The target was a protein from Leptotrichia that contains an RNA polymerase sigma-70 region 4 domain. Its site was mostly helical, with a short loop between two helices, and offered nonpolar side chains bordered by charged and polar ones.

Target sequence: MTKTEVNETKNIKQETIIDSVRRGRTIGSSLKSLKTNYRNMQEEIFEKAKNGEVTAEDVANTLNALKNVETAEREMQSFMETTKNYDDGKLSEEDRNKIYHYYKTGDFTQVELSNIYNTNQPMISRIITEKEKELKNR

The starting design was a 67-residue minibinder: MDEETIEALVKEIVDRYKKRGEYIPESNARKLVKAVAETLKESDIEDEFDSPEGILRLILEIFERPN

Folding the sequences together gives this model.
């Protein structure tokens, strides 16, 4: 590849990563909100049923809330399949540098990064801490 | 839905409340069964829950997913 072709490929890849993280943030935020709403509706219908106050509308609304959670879970799963690292639980040095970079922009939470890189939040926290120590010692 | 099926579902609902340390009168559990049955008749989701097993599964989904 020529230098121009390498730079163009690099720019396209960076734009794809940014879009993926923005979609991941939107999907993750939506899923959290929908789960909270569903959980709240479950507690309400449990109390209403106990008191003989449940209606068909209450049941239908709770089921729609569940369906919305399931749809968002499928969207998150599809997103993770398109962005997952083939090295299961093994993050390359390039991955570690990207994680640190995106965290320092302030645009991404550690949970969001853990989902994008198919790892857990403690691993992301460790990567950030190690990178900060590395840079501090330079 | 026949009375034998309704009473079986009522017993399951009472047991589910009991497992959570709660109590539901059978008359109120019967109201819940009736509300679920009405939802299935009027909903686009009725294909998935159009049997006694489907109705029980729906009740389990409603009460088994806190947190």
């Amino acid at each position: 590849m020529t230098k121009t072709e390498v730079n163009e490929t690099k720019n396209i890849k960076q734009e794809t990563i940014i879009d993926s993280v923005r979609r991941g943030r939107t999907i993750g935020s939506s899923l959290k909100s929908l789960k909270t709403n569903y959980r709240n509706m479950q507690e309400e219908i449990f109390e209403k049923a106990k008191n003989g106050e449940v209606t068909a509308e209450d049941v239908a609304n709770t089921l729609n809330a569940l369906k919305n959670v399931e749809t968002a879970e499928r969207e998150m799963q599809s997103f993770m399949e398109t962005t997952k690292n083939y090295d299961d639980g093994k993050l390359s040095e390039e991955d570690r540098n990207k994680i640190y970079h995106y965290y320092k922009t302030g645009d991404f939470t550690q949970v969001e990064l853990s989902n994008i890189y198919n790892t857990n939040q403690p691993m992301i926290s460790r990567i950030i801490t190690e990178k900060e120590k590395e840079l501090k010692n330079r | 839905m026949d009375e034998e099926t309704i009473e079986a579902l009522v017993k399951e609902i009472v047991d589910r409340y009991k497992k959570r340390g709660e109590y539901i009168p059978e008359s109120n559990a019967r109201k819940l069964v009736k509300a679920v049955a009405e939802t299935l008749k009027e909903s686009d989701i009725e294909d998935e829950f159009d049997s006694p097993e489907g109705i029980l599964r729906l009740i389990l989904e409603i009460f088994e997913r806190p947190n």

All structures and binding outcomes described here were computed predictions, and none was measured in an experiment.

The binder's first helix and the following loop lay against target F46, A49 and K50. Its second helix ran along target G52 to A60, and its third reached target Y38, Q42, F46, L63 and L66. Every mutation was in the binder, and each variant was compared with its parent, the best design up to that point.

A35W + F63M + P66W was strongly disfavored by the calculation. In the parent, binder A35 rested against target T55, binder F63 met target F46, and binder P66 only grazed target Q42. The variant could not be placed reliably. A tryptophan may have been too bulky for an alanine's space, but the three effects could not be separated.

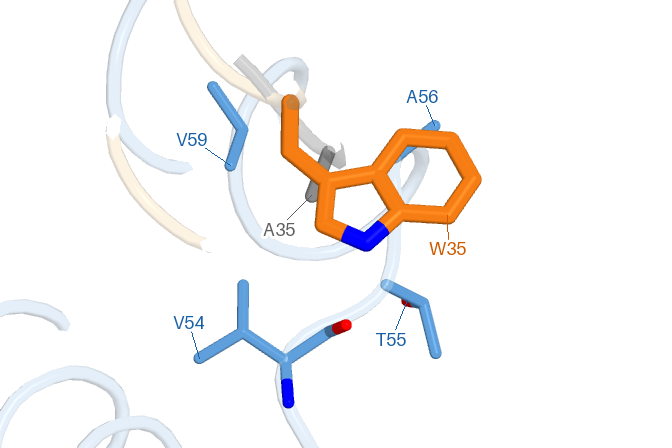
A35W is shown near target V54, T55, A56 and V59, with the old side chain gray, the new one orange and target residues blue. Here and below, any dashes link polar atoms that lie close in one sampled model; the text goes by what most predictions agree on, which may be fewer bonds.

Y17H + R20K + L32F had a much lower predicted affinity. Binder Y17 and R20 had both leaned on target F46, with R20 also forming a salt bridge to target E43, while binder L32 touched target A49 and V54. The model settled on no convincing arrangement, so any explanation, such as poorer cover for F46, remained a guess.

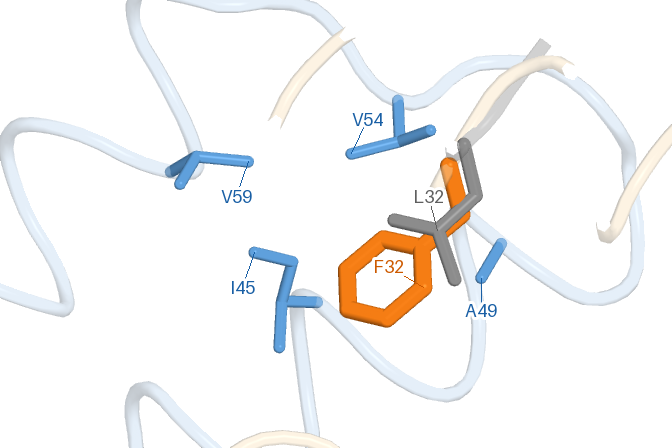
L32F is shown with target I45, A49, V54 and V59.

R20I + I24F + F63E was far inferior by the score. Binder F24 kept the isoleucine's contacts with target A49 and K50, but I20 lost both target E43 and F46. Binder E63 traded F46 for a salt bridge to target R39, and the binder shifted. Taking two partners from an aromatic ring plausibly cost more than the new contacts returned.

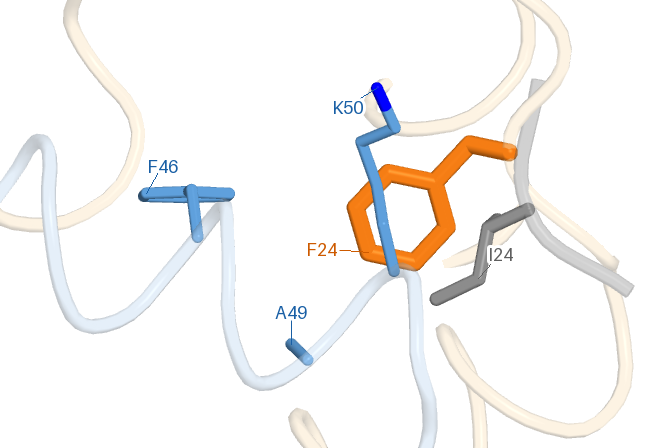
I24F is shown beside target F46, A49 and K50.

I24Y + P25D was much less likely to bind, by the model. Binder Y24 still touched target A49 and K50 and added a hydrogen bond to the A49 backbone, while D25 lost the proline's faint contact with K50. Nearby, binder Y17 lost its backbone hydrogen bond to target F46 and its contact with K50, and binder R20 lost its salt bridge. The altered loop apparently unsettled its neighbors.

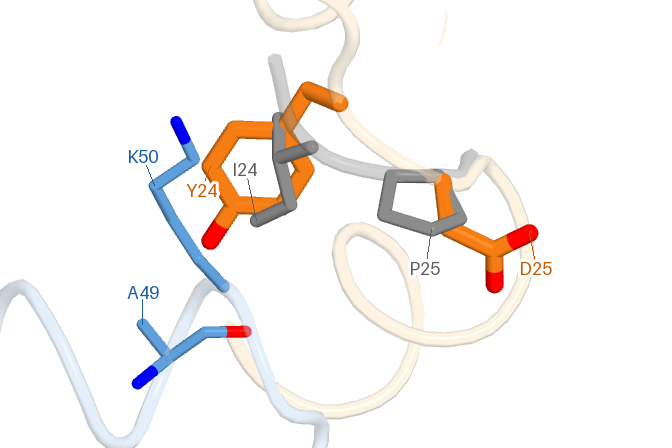
I24Y + P25D is shown with target A49 and K50.

E22Y + P66S lowered the predicted affinity. Binder Y22 stayed against target F46 but could not replace the glutamate's salt bridge to target K50, and S66 made no lasting contact. The bridge from binder R20 to target E43 also disappeared, so lost charge pairing was a reasonable suspect.

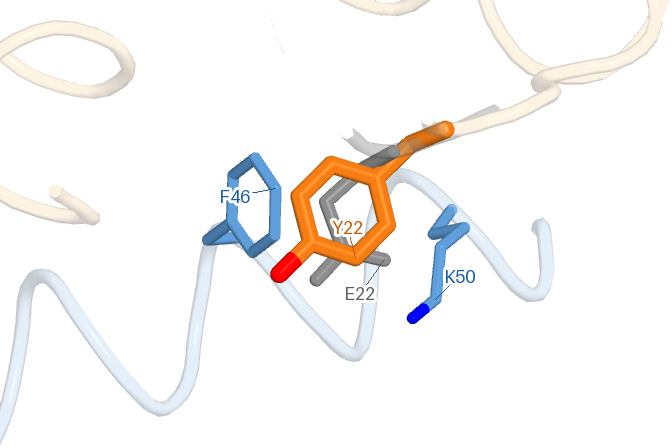
E22Y is shown next to target F46 and K50.

I45P + E61A was about level with the parent by the score. Binder position 45 gave up target L63. Binder A61 lost target L66 but escaped the glutamate's unfavorable closeness to target E70. Its hydrogen bonds to target Y38 and Q42 survived, since they came from the binder's backbone. Neither original side chain seemed essential.

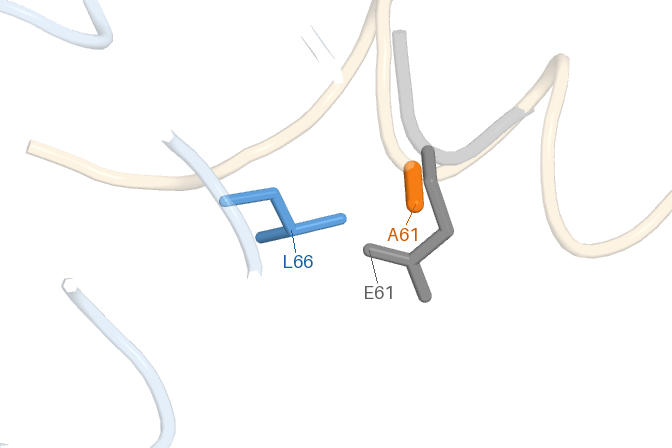
E61A is shown near target L66.

Y17F + L32F + T39A was favored by the calculation and became the parent. Binder F17 kept target F46 and K50 without the tyrosine's hydrogen bond. Binder F32 added target I45 to its contacts with A49 and V54. Binder A39 sat against target A56 and V59, giving up the threonine's hydrogen bond to A56 and contact with A60. Although binder E61 also lost its backbone hydrogen bonds, a better nonpolar fit may have outweighed these losses. L32F had also appeared in a strongly disfavored variant, so its companions evidently mattered.

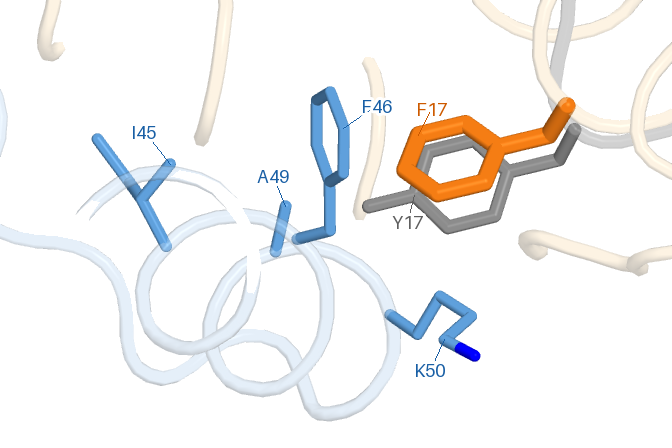
Y17F is shown with target I45, F46, A49 and K50.

R20Y + E61R left the predicted affinity essentially unchanged. Binder Y20 lay against target F46, as the arginine had. Binder R61 kept target L66, turned the like-charge encounter with target E70 into a salt bridge, and made a backbone hydrogen bond to target Y38. These apparent gains brought no net benefit, which the contacts did not explain.

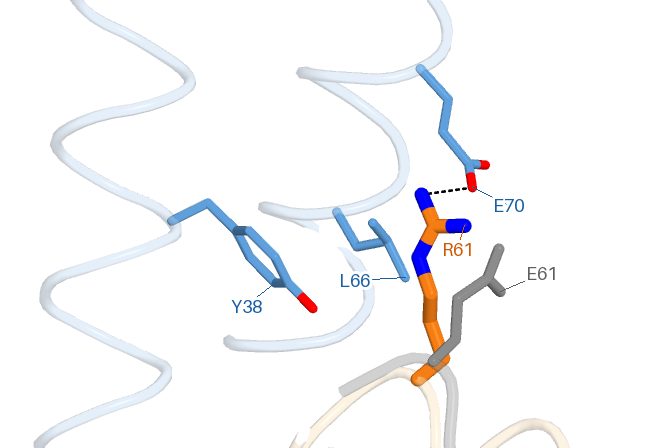
E61R is shown with target Y38, L66 and E70.

F17M + A35L was inferior by the score. Binder M17 kept target F46 but lost K50. Binder L35 added target A56 and V59 to the alanine's V54 and T55, while binder E38 and A39 both lost A56. The leucine may have crowded its neighbors away, or the methionine may have been a poor substitute for a flat ring.

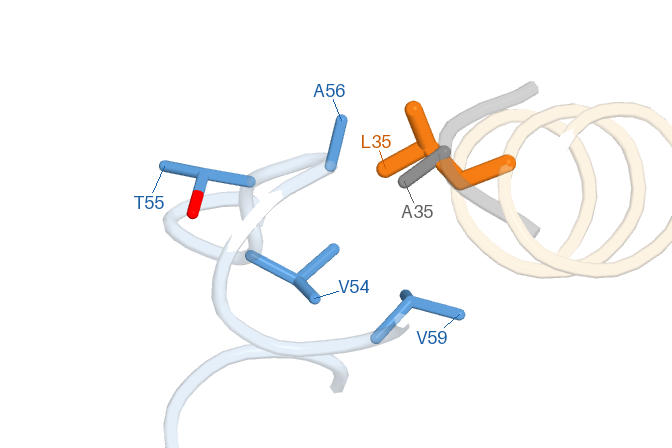
A35L is shown against target V54, T55, A56 and V59.

F17Q + I62Q was far less likely to bind, by the model. Binder Q17 held neither target F46 nor K50. Binder Q62 touched target Y38 and Q42 but lost the isoleucine's contact with F46 and its backbone hydrogen bond. Binder R20 left F46 too, suggesting that the variant suffered from uncovering this nonpolar ring.

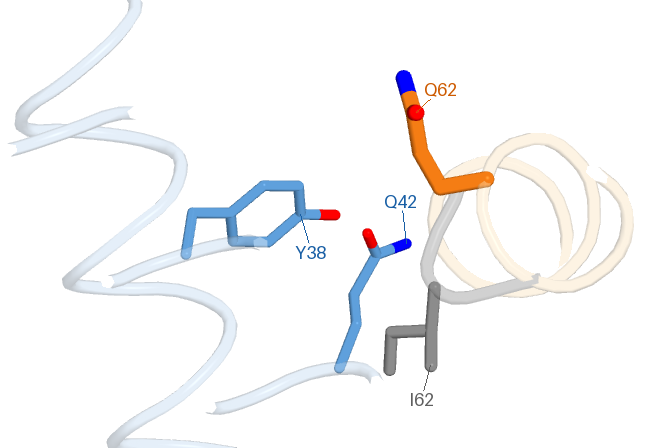
I62Q is shown near target Y38 and Q42, with the old binder overlaid on the new pose.

I24L + P66V was disfavored by the calculation. Binder L24 retained target K50 but no longer reached A49, and binder V66 touched target Q42 where the proline had met Y38. Leucine branches differently from isoleucine, and valine lacks proline's backbone constraint, so either could have loosened the fit.

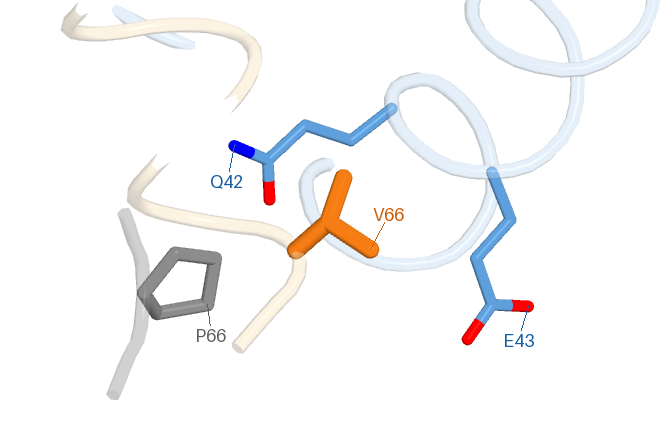
P66V is shown by target Q42 and E43, with the old binder superimposed on the new pose.

I24M + L58R was neither favored nor disfavored by the calculation. Binder M24 preserved both target A49 and K50, as a flexible nonpolar chain might. Binder R58 exchanged contact with target L63 for a salt bridge to target E70. Target F46 lost binder R20 but gained binder F32 and I59, so the trades may have canceled.

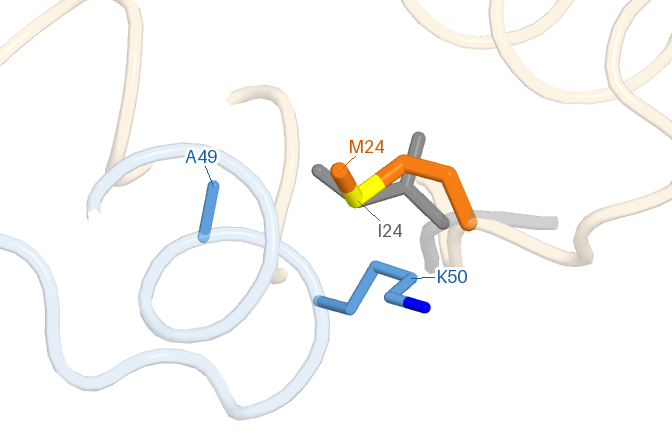
I24M is shown with target A49 and K50.

I62S + F63M had about the same predicted affinity as the parent. Binder S62 left target F46 and hydrogen-bonded to target Q42 through its side chain. Binder M63 stayed against F46, and binder I59 joined it as R20 withdrew. A polar residue at binder position 62 was thus tolerated here, perhaps because F46 remained covered.

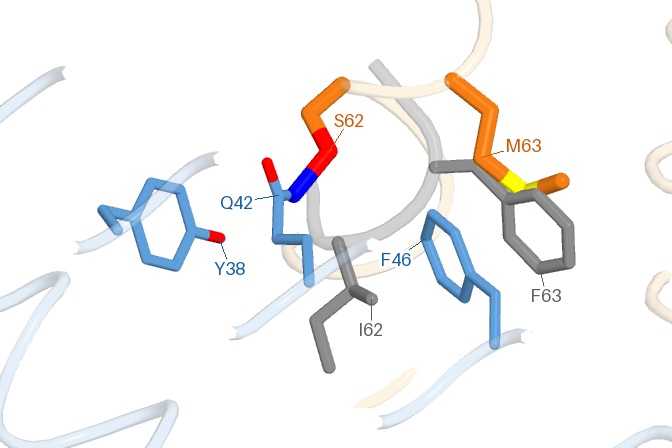
I62S + F63M is shown with target Y38, Q42 and F46, the old binder being laid over the new pose.

E22W + A35E + P66Y was less likely to bind, by the model. Binder W22 touched target F46 and K50 but gave up the K50 salt bridge. Binder E35 kept target V54 and T55 and hydrogen-bonded to the A56 backbone. Binder Y66 spread from target Y38 to K35, V69 and E73, hydrogen-bonding to the last. The extra contacts may not have repaid the lost bridge or the cost of enclosing a charge near valine.

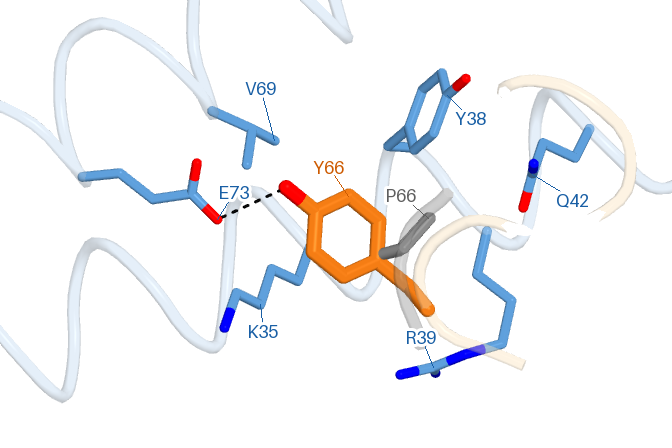
P66Y is shown among target K35, Y38, R39, Q42, V69 and E73.

N28Q + A39L + E61R was far inferior by the score, and no dependable complex emerged. Binder N28 had hydrogen-bonded to the target K50 backbone beside G52, and binder A39 had fitted against target A56 and V59. Since E61R had been tolerated earlier, the longer side chains at 28 and 39 were the likelier causes.

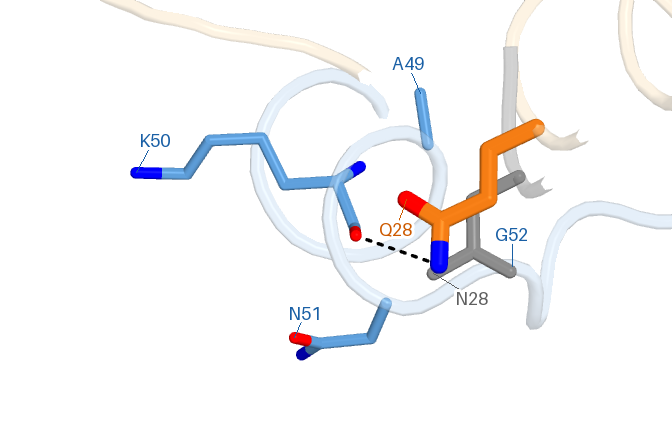
N28Q is shown near target A49, K50, N51 and G52.

I24D + P66R + N67W sharply lowered the predicted affinity. Binder D24 lost target A49 and K50. Binder R66 swapped target Y38 for a salt bridge to E43, and position 67, previously free, now met target K35, Y38 and V69. Meanwhile binder F17 and R20 left target F46, and binder E22 lost its salt bridge. Gains at the tail apparently could not offset disruption around F46.

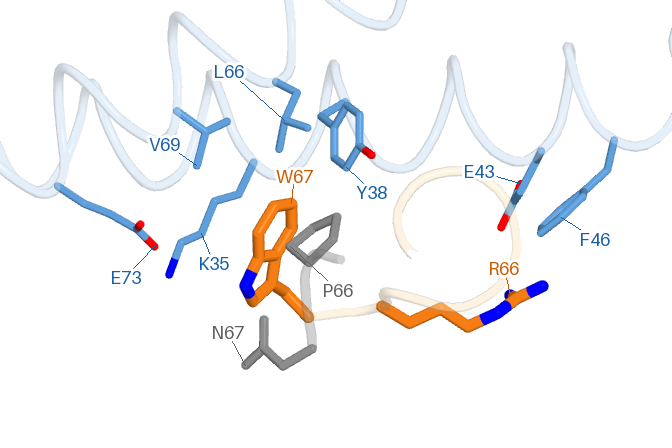
N67W + P66R is shown with target K35, Y38, E43, F46, L66, V69 and E73.

E22Y + K31H + N67W was disfavored by the calculation. Binder H31 kept target G52 and added contact and a backbone hydrogen bond with target V54, which binder A35 lost. Binder W67 reached target K35, Y38 and R39. Binder Y22 moved from target K50 to F46, so once more an aromatic residue there cost the salt bridge and accompanied a poorer prediction.

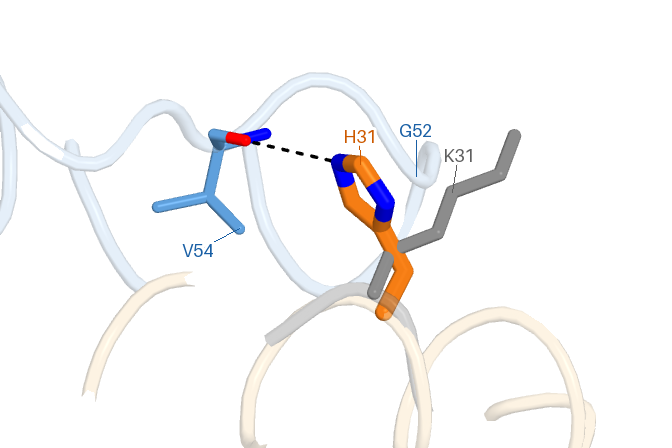
K31H is shown beside target G52 and V54.

T5D + I62L was superior by the score and was carried forward. Binder position 5 had no persistent target contact before or after. Binder L62 left target F46 for target V59, T62 and L63, kept its backbone hydrogen bond to Q42 and added one to Y38. The backbones of binder E61 and E64 also bonded to Y38, though binder F32 lost target I45. The leucine probably seated the third helix better, but an indirect effect of T5D could not be excluded.

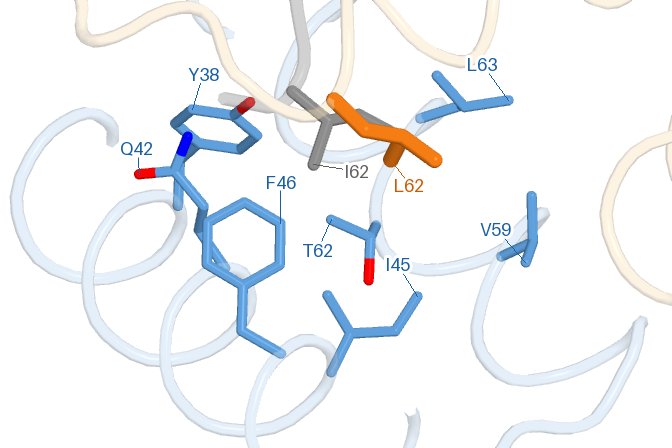
I62L is shown with target Y38, Q42, I45, F46, V59, T62 and L63.

That variant was the best overall. It carried T5D + Y17F + L32F + T39A + I62L, had a higher predicted affinity than the start, and was modelled with a confident interface.

Final sequence: MDEEDIEALVKEIVDRFKKRGEYIPESNARKFVKAVAEALKESDIEDEFDSPEGILRLILELFERPN

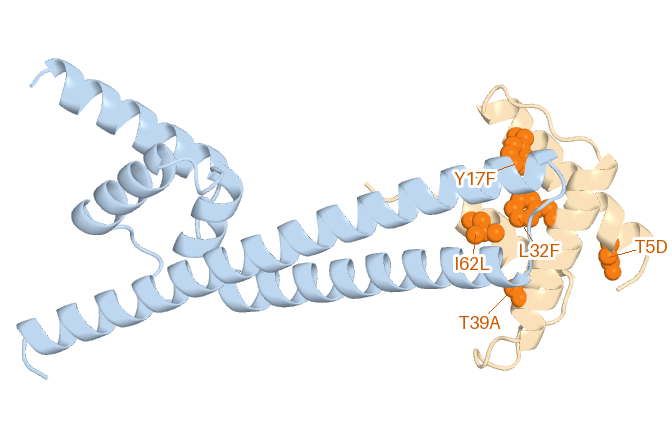
The final complex is shown with the target pale blue, the binder pale orange and the side chains that differ from the start as orange spheres.

Since mutations always came in groups, the lessons for single positions remained inferences. The predictions favored nonpolar cover for target F46, A49 and K50, supplied by phenylalanine at binder 17, isoleucine or methionine at 24, and phenylalanine or methionine at 63. They also favored phenylalanine at binder 32 against target A49 and V54, alanines at 35 and 39 along target V54 to V59, and leucine at 62 against target V59, T62 and L63.

Among polar contacts, the preferred designs kept binder E22 paired with target K50, binder N28 bonded to the K50 backbone, and the end of the third helix offering its backbone to target Y38 and Q42. New salt bridges to target E70 brought no net predicted gain. The calculations argued against polar residues at binder 17, aspartate or aromatic rings at 24, aromatic rings at 22, bulk at 35 or 39, and replacing P66. Above all, they disfavored winning contacts at the edge of the site while uncovering target F46.